Side-chain replacements in a minibinder against Lacticaseibacillus alanine acetyl transferase (YoaA)

Target sequence, YoaA: MAKFEKYHPLLSVHYQLDWLTLYKLKDVARLRADRTQAALSGRERDQSVEDTARYVNHSMRLVMSDQALLYGIGDRQTKEFLGSICLWRFDSGMTSAQVRFEQLPETAPEVMQEIVPRVAGFAFFELGLKELYAVLPETAEAAVDLLAGFGFTSAPAHHTRTMPNGEKVPLLQLTLTRDQVADDPAFHF

Starting binder sequence, 66 residues: STEQEEEDEKEADKLLKKVRKKLEKGNTDPVEINGLFKKIKILGKKPYLRKEFMRLFEKYLKLMMQ

Predicted structure:
Amino acid sequence: MAKFEKYHPLLSVHYQLDWLTLYKLKDVARLRADRTQAALSGRERDQSVEDTARYVNHSMRLVMSDQALLYGIGDRQTKEFLGSICLWRFDSGMTSAQVRFEQLPETAPEVMQEIVPRVAGFAFFELGLKELYAVLPETAEAAVDLLAGFGFTSAPAHHTRTMPNGEKVPLLQLTLTRDQVADDPAFHF
Amino acid sequence: STEQEEEDEKEADKLLKKVRKKLEKGNTDPVEINGLFKKIKILGKKPYLRKEFMRLFEKYLKLMMQ
Repeated sequence: MAKFEKYHPLLSVHYQLDWLTLYKLKDVARLRADRTQAALSGRERDQSVEDTARYVNHSMRLVMSDQALLYGIGDRQTKEFLGSICLWRFDSGMTSAQVRFEQLPETAPEVMQEIVPRVAGFAFFELGLKELYAVLPETAEAAVDLLAGFGFTSAPAHHTRTMPNGEKVPLLQLTLTRDQVADDPAFHF
Repeated sequence: STEQEEEDEKEADKLLKKVRKKLEKGNTDPVEINGLFKKIKILGKKPYLRKEFMRLFEKYLKLMMQ
């Protein structure tokens, strides 16, 4: 099994994927406190910078134990913090993992358009995974459309999520396989 | 190789000591501190290095909150 701490940074043409501690804690906290992103990811909002520090510390422990790869996304030129993406919930055979991504409200949609195929390519061709999946509420139209555009296929996840407004929303599982993109240069890693 | 592991272990100890001293002086420059952390090669057989790394990492986070 590869040691996950050595996979920082990952680079794309315009962005850097690196440890969250490279970025200002207040910027990470703003992402963690965002109501929309917390609901999309099925997590609670951080309510203080102390909550965010605990999260960053916990995420590093997961990386050091090969349980997750968690990245802050930064602009390579301006160093601006743009969002986060992580691979987690690896199965015991290292054949599949869940991807989760979040962005600040002002982050341009072009950012994830570049980052998603870079991370998928890394997952498939460096880590050797066969499947990559996301779990999203069906109402997360922008995220669902983004993933569908890369060939992720949706299916019911057979669970609901209680959204911040109390509404229970069905979840989708969106899945991409290594075989689907094996010859696609957009996923080259 | 055992020789490479011994070299990596010595370098890790040196880098961790350097981080510790900088944090004790209140230096929380993220480029400098994360740069030192990233030079550390952590081996699966070296739990004491992983523990010290995480101890300093937590200290760094606490200092950034101030």

The site combined a hydrophobic surface, formed by target W19, V56, M60 and M64, with polar neighbours such as target D18, T21 and N57. The binder's second helix lay against target D18 to L22, while its third ran along the target helix spanning V49 to M64. All structures and binding effects described here were predicted by computation, not measured in a laboratory. Each round modified the best design so far, called the reference, and was compared with it. Residues belong to the binder unless marked as the target's.

Round 1. R50E/M64R greatly improved predicted binding. In the third helix, M64 had lacked a stable partner, whereas R64 hydrogen-bonded to the backbone of target T21 and Y23. Position 50 loosened its contact with target M64, F53 left target W19, and K41 gained a salt bridge to target E5. Arginine's long reach and hydrogen-bond donors plausibly suited the exposed backbone, although neither replacement was tested alone. This design became the reference.

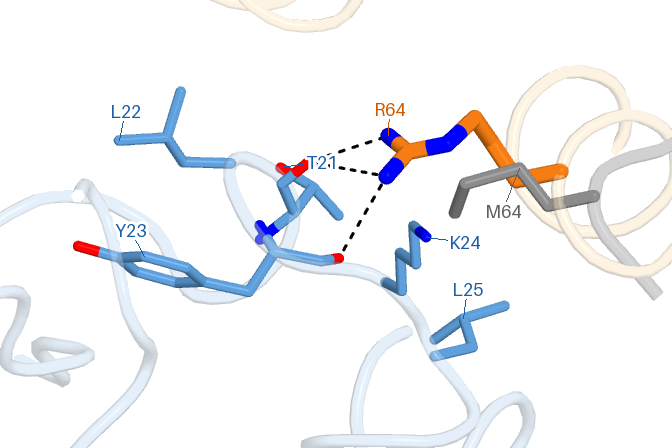
M64R beside target T21, Y23 and L25, with the old side chain gray, the new one orange and target residues blue. Dashes in these pictures mark polar contacts in a single prediction; the text follows the consensus of the predictions, so the two can differ.

Round 2. Predicted binding was greatly reduced by K38P/F53I. K38, in the second helix, had formed a salt bridge with target D18 and rested against target W19. The binder shifted, placing P38 by target A53, and I53 lost the hold of F53 on target M60 and M64. Proline may have distorted the helix, but its effect could not be separated from the loss of the aromatic ring.

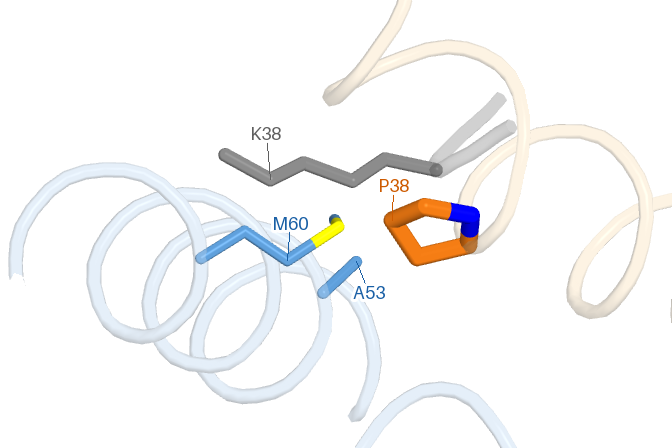
K38P near target A53 and M60, with the old binder superimposed on the new pose.

Round 3. F53Y alone greatly reduced predicted binding. Tyrosine kept the contact with target M64 but not target M60, and neighbouring M54 also lost target M60. The added hydroxyl was probably a poor fit for this nonpolar patch.

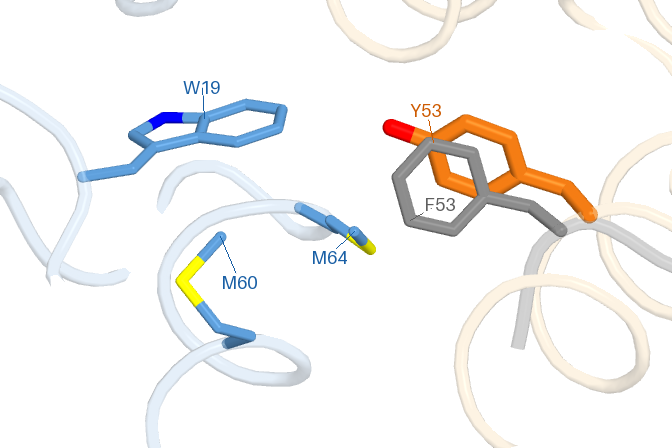
F53Y with target W19, M60 and M64.

Round 4. With K38L/E58T, predicted binding was reduced. The binder adopted a different pose, with L38 against target A53, V56 and M60, while T58 lost a marginal contact with target N57. Exchanging the lysine's salt bridge for a hydrophobic side chain may have removed an anchor that oriented the second helix.

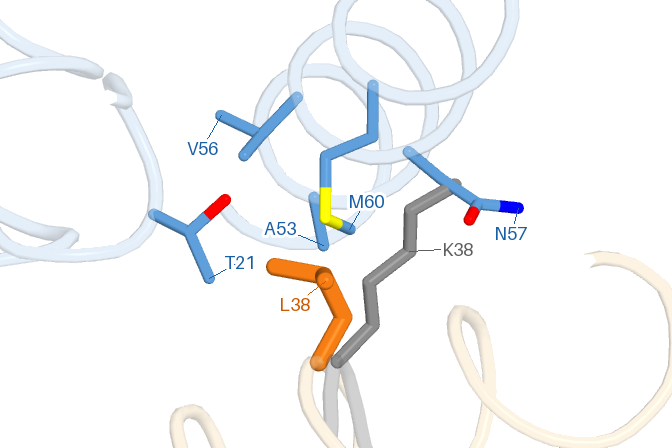
K38L near target A53, V56 and M60, with the old binder overlaid on the new pose.

Round 5. I42Y left predicted binding essentially unchanged, and the reference was retained. Both side chains lay against target E5 from the second helix, and the larger ring found no additional partner.

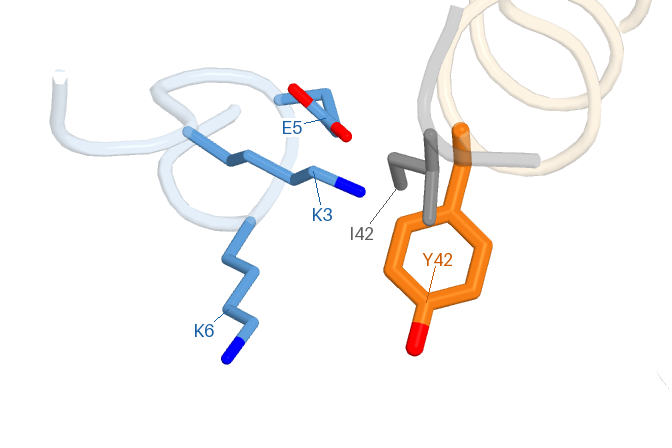
I42Y with target K3, E5 and K6.

Round 6. K41L improved predicted binding. This second-helix position gave up salt bridges to target E5 and D66 but gained contact with target W19 while staying against target E5 and M64. K45, in the following loop, took up a salt bridge to target E5 and a hydrogen bond to the backbone of target M64. Leucine appeared to suit the space between tryptophan and methionine, leaving the charge pairing to a neighbour. It was carried into the reference.

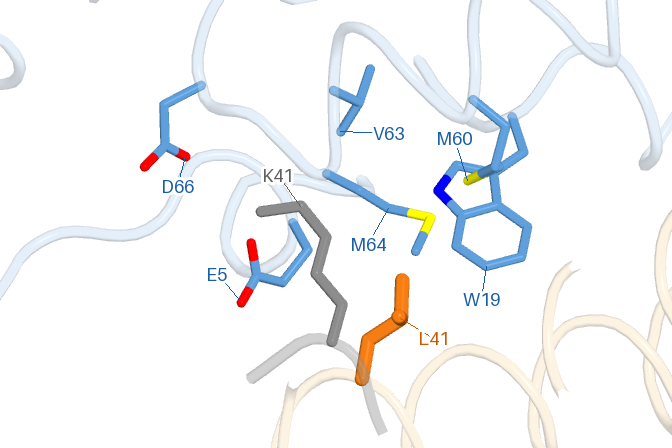
K41L among target E5, W19, M64 and D66.

Round 7. Predicted binding was about the same after D29E, which was not adopted. Neither acidic side chain at this loop position made lasting contact with the target.

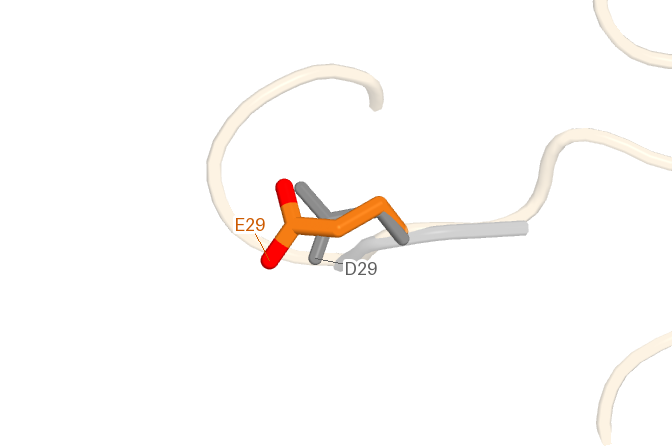
D29E, with no target residue near enough to be shown.

Round 8. L41I/Y60Q left predicted binding practically unchanged, and the reference stood. Isoleucine met the same target residues as leucine, while Q60 only grazed target T21, where the tyrosine had rested. This suggested that position 41 accepted another aliphatic shape and that the ring at 60 was dispensable.

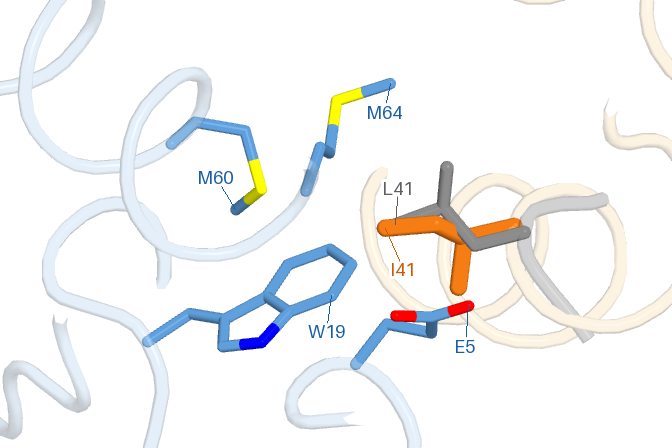
L41I with target E5, W19, M60 and M64.

Round 9. L41M/E58Y produced no appreciable change in predicted binding and was not kept. M41 added target M60 to the leucine's partners, Y58 settled against target N57, and K62 formed a salt bridge with target E50. The added contacts did not explain the flat result.

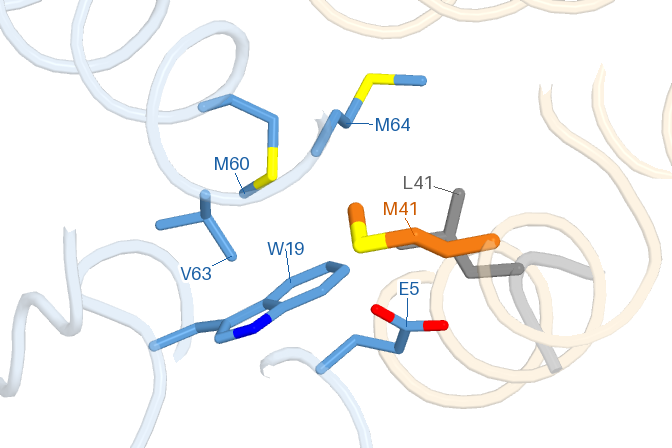
L41M among target E5, W19, M60 and M64.

Round 10. F53W/R64H sharply reduced predicted binding. W53 reached target W19 but left target M60. H64 kept the backbone hydrogen bond to target Y23, but lost the one to target T21 and the arginine's contact with target L25. An oversized ring at 53, a shorter reach at 64, or both could have been responsible.

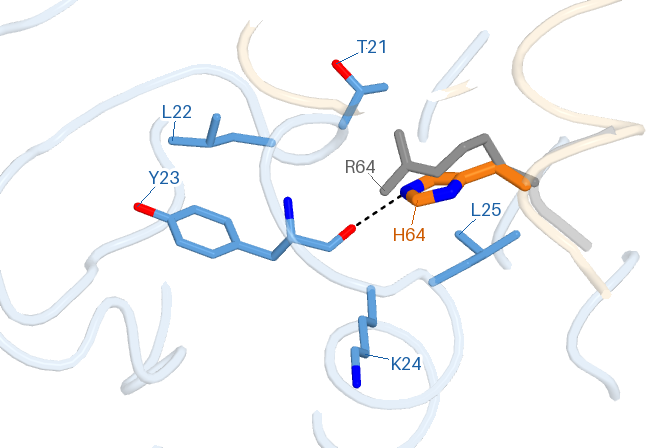
R64H beside target T21, Y23 and L25.

Round 11. After K45N/Y60N, predicted binding was essentially unchanged, and the reference was kept. N45 preserved the hydrogen bond to the backbone of target M64 without the salt bridge to target E5, and N60 no longer reached target T21. Neither lost interaction appeared essential.

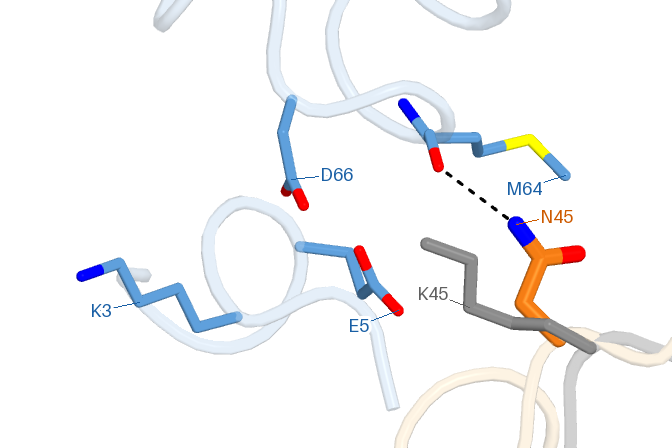
K45N with target K3, E5, M64 and D66.

Round 12. Predicted binding was strongly reduced with E50W/F57L. W50 touched target M64, as the glutamate had. In the middle of the third helix, L57 retained target T21 and M60 but exchanged target V56 for N57, and F53 lost target M60. The smaller leucine may have unsettled the central packing, though an effect of the tryptophan could not be excluded.

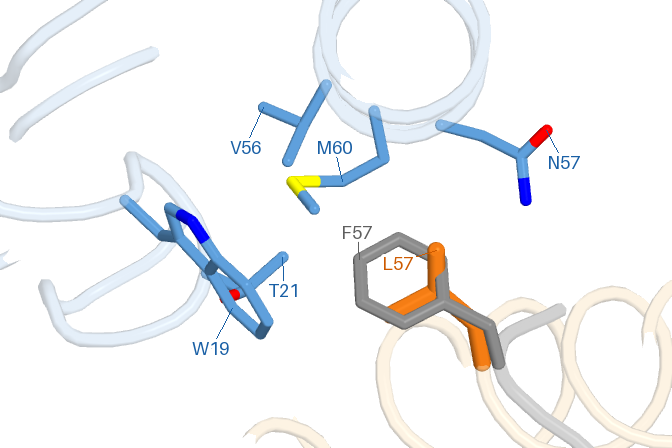
F57L among target W19, T21, V56, N57 and M60.

Round 13. L49Q left predicted binding about level and was not carried forward. This third-helix position had no persistent target partner with either side chain.

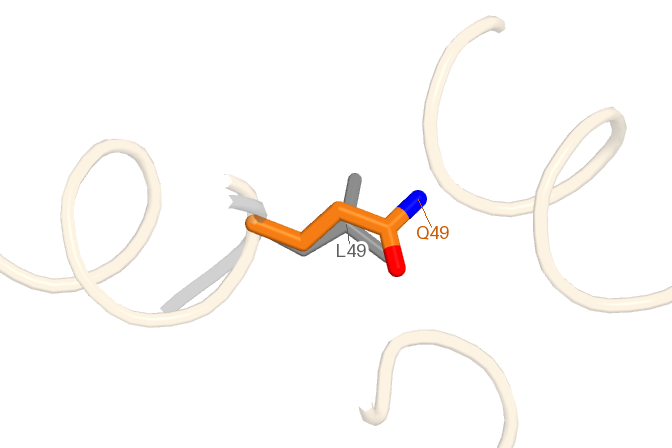
L49Q, with no target residue within drawing distance.

Round 14. With F37L/E58F, predicted binding was effectively unchanged, so the reference remained. Leucine preserved the contact of F37 with target W19, suggesting that an aromatic ring was unnecessary there. F58 lay more fully against target N57 than the glutamate had, with no evident benefit.

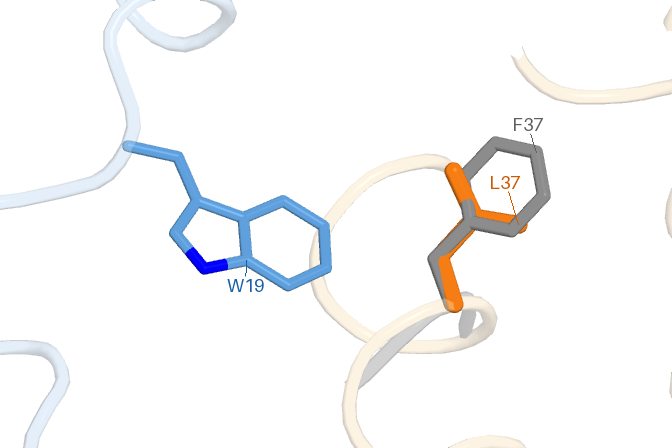
F37L beside target W19.

Round 15. E50Q/R64P greatly reduced predicted binding. The binder could not be placed reliably on the target, so no new contacts could be assigned. Proline cannot donate the hydrogen bonds that R64 made to target T21 and Y23, and it tends to break helices. It was therefore the likelier cause, although it was not isolated.

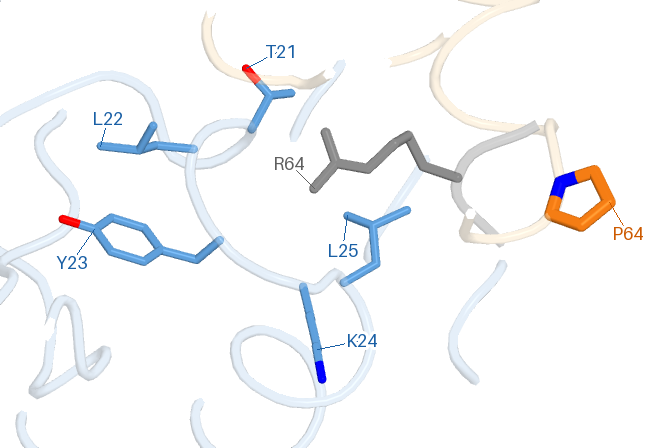
R64P near target T21, Y23 and L25, with the variant superimposed on the earlier design's pose.

Round 16. Predicted binding was much reduced by L41K/M54S. K41 recovered its salt bridges to target E5 and D66 but left target W19, and K45 lost its polar contacts. Serine failed to replace the packing of M54 against target R61 and M64. Round 6 had already favored leucine over lysine, and removing the methionine probably added to the penalty.

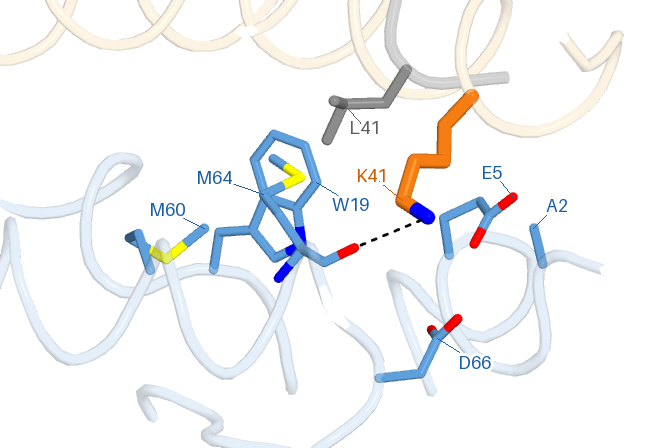
L41K among target E5, W19, M64 and D66.

Round 17. E50R/K59Q improved predicted binding and became the reference. The restored R50 stayed against target M64 and formed a salt bridge with target E5, while I42 gained contact with target K6. Position 59 engaged the target neither before nor after. A positive charge near target E5 was thus the more plausible explanation, though the replacements were tested only together.

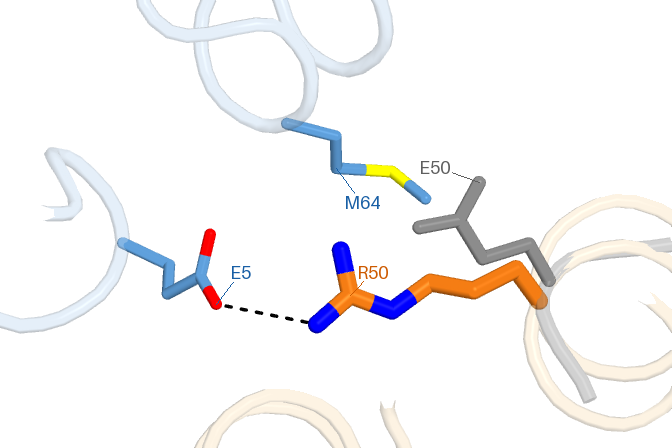
E50R with target E5 and M64.

Round 18. F57Y/M65A left predicted binding nearly unchanged and was not adopted. Y57 kept target T21 and M60, lost target W19 and V56, and gained target N57. Near the binder's end, A65 only brushed target V49, E50 and A53, which the methionine had covered. Position 57 seemed to tolerate another aromatic ring, and the terminal packing appeared to matter little.

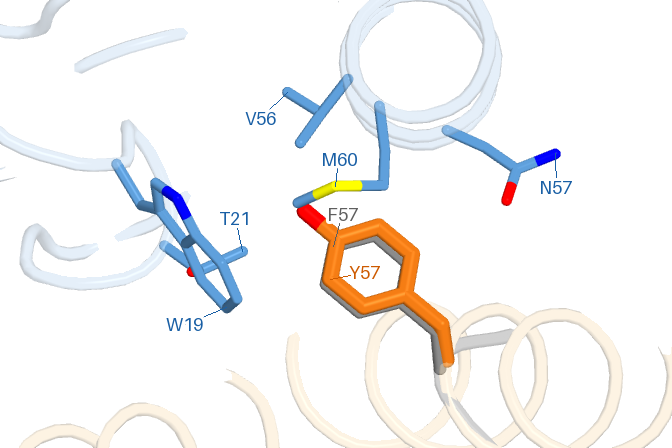
F57Y among target W19, T21, V56, N57 and M60.

The best design overall came from round 17, with predicted binding greatly improved over the start and a confidently modelled interface. Because position 50 had returned to arginine, its net replacements were K41L/K59Q/M64R.

Final binder sequence: STEQEEEDEKEADKLLKKVRKKLEKGNTDPVEINGLFKKILILGKKPYLRKEFMRLFEQYLKLRMQ

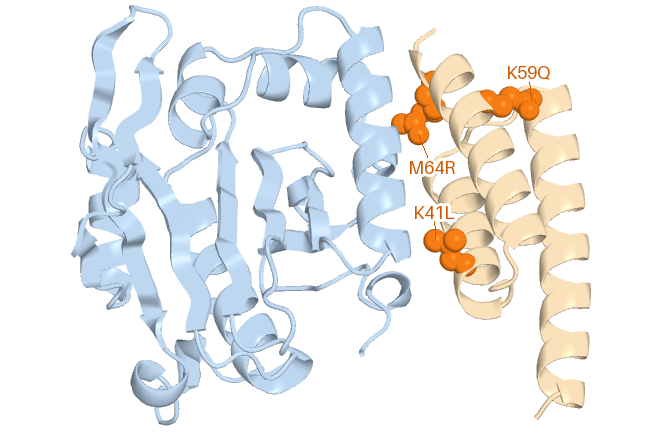
The final complex, with the target pale blue, the binder pale orange and side chains that differ from the start as orange spheres.

Taken together, the predictions favored a hydrophobic centre over target W19, M60 and M64. This meant phenylalanine at binder position 53, where even tyrosine was costly, and leucine at 41, with isoleucine or methionine apparently acceptable. Paired replacements also pointed to an aromatic ring at 57 and a long nonpolar side chain at 54. Around that centre, the favored designs carried basic residues: K38 at target D18, R50 at target E5, and R64 at the backbone of target T21 and Y23.

Binder positions 29, 37, 42, 45, 49, 58, 60 and 65 each accepted a replacement with little predicted effect, and extra contacts alone did not ensure improvement. The predictions argued against lysine at 41 and departures from phenylalanine at 53. On the less direct evidence of paired replacements, they also disfavored proline in the contacting helices, loss of the lysine at 38, and smaller side chains at 54, 57 or 64.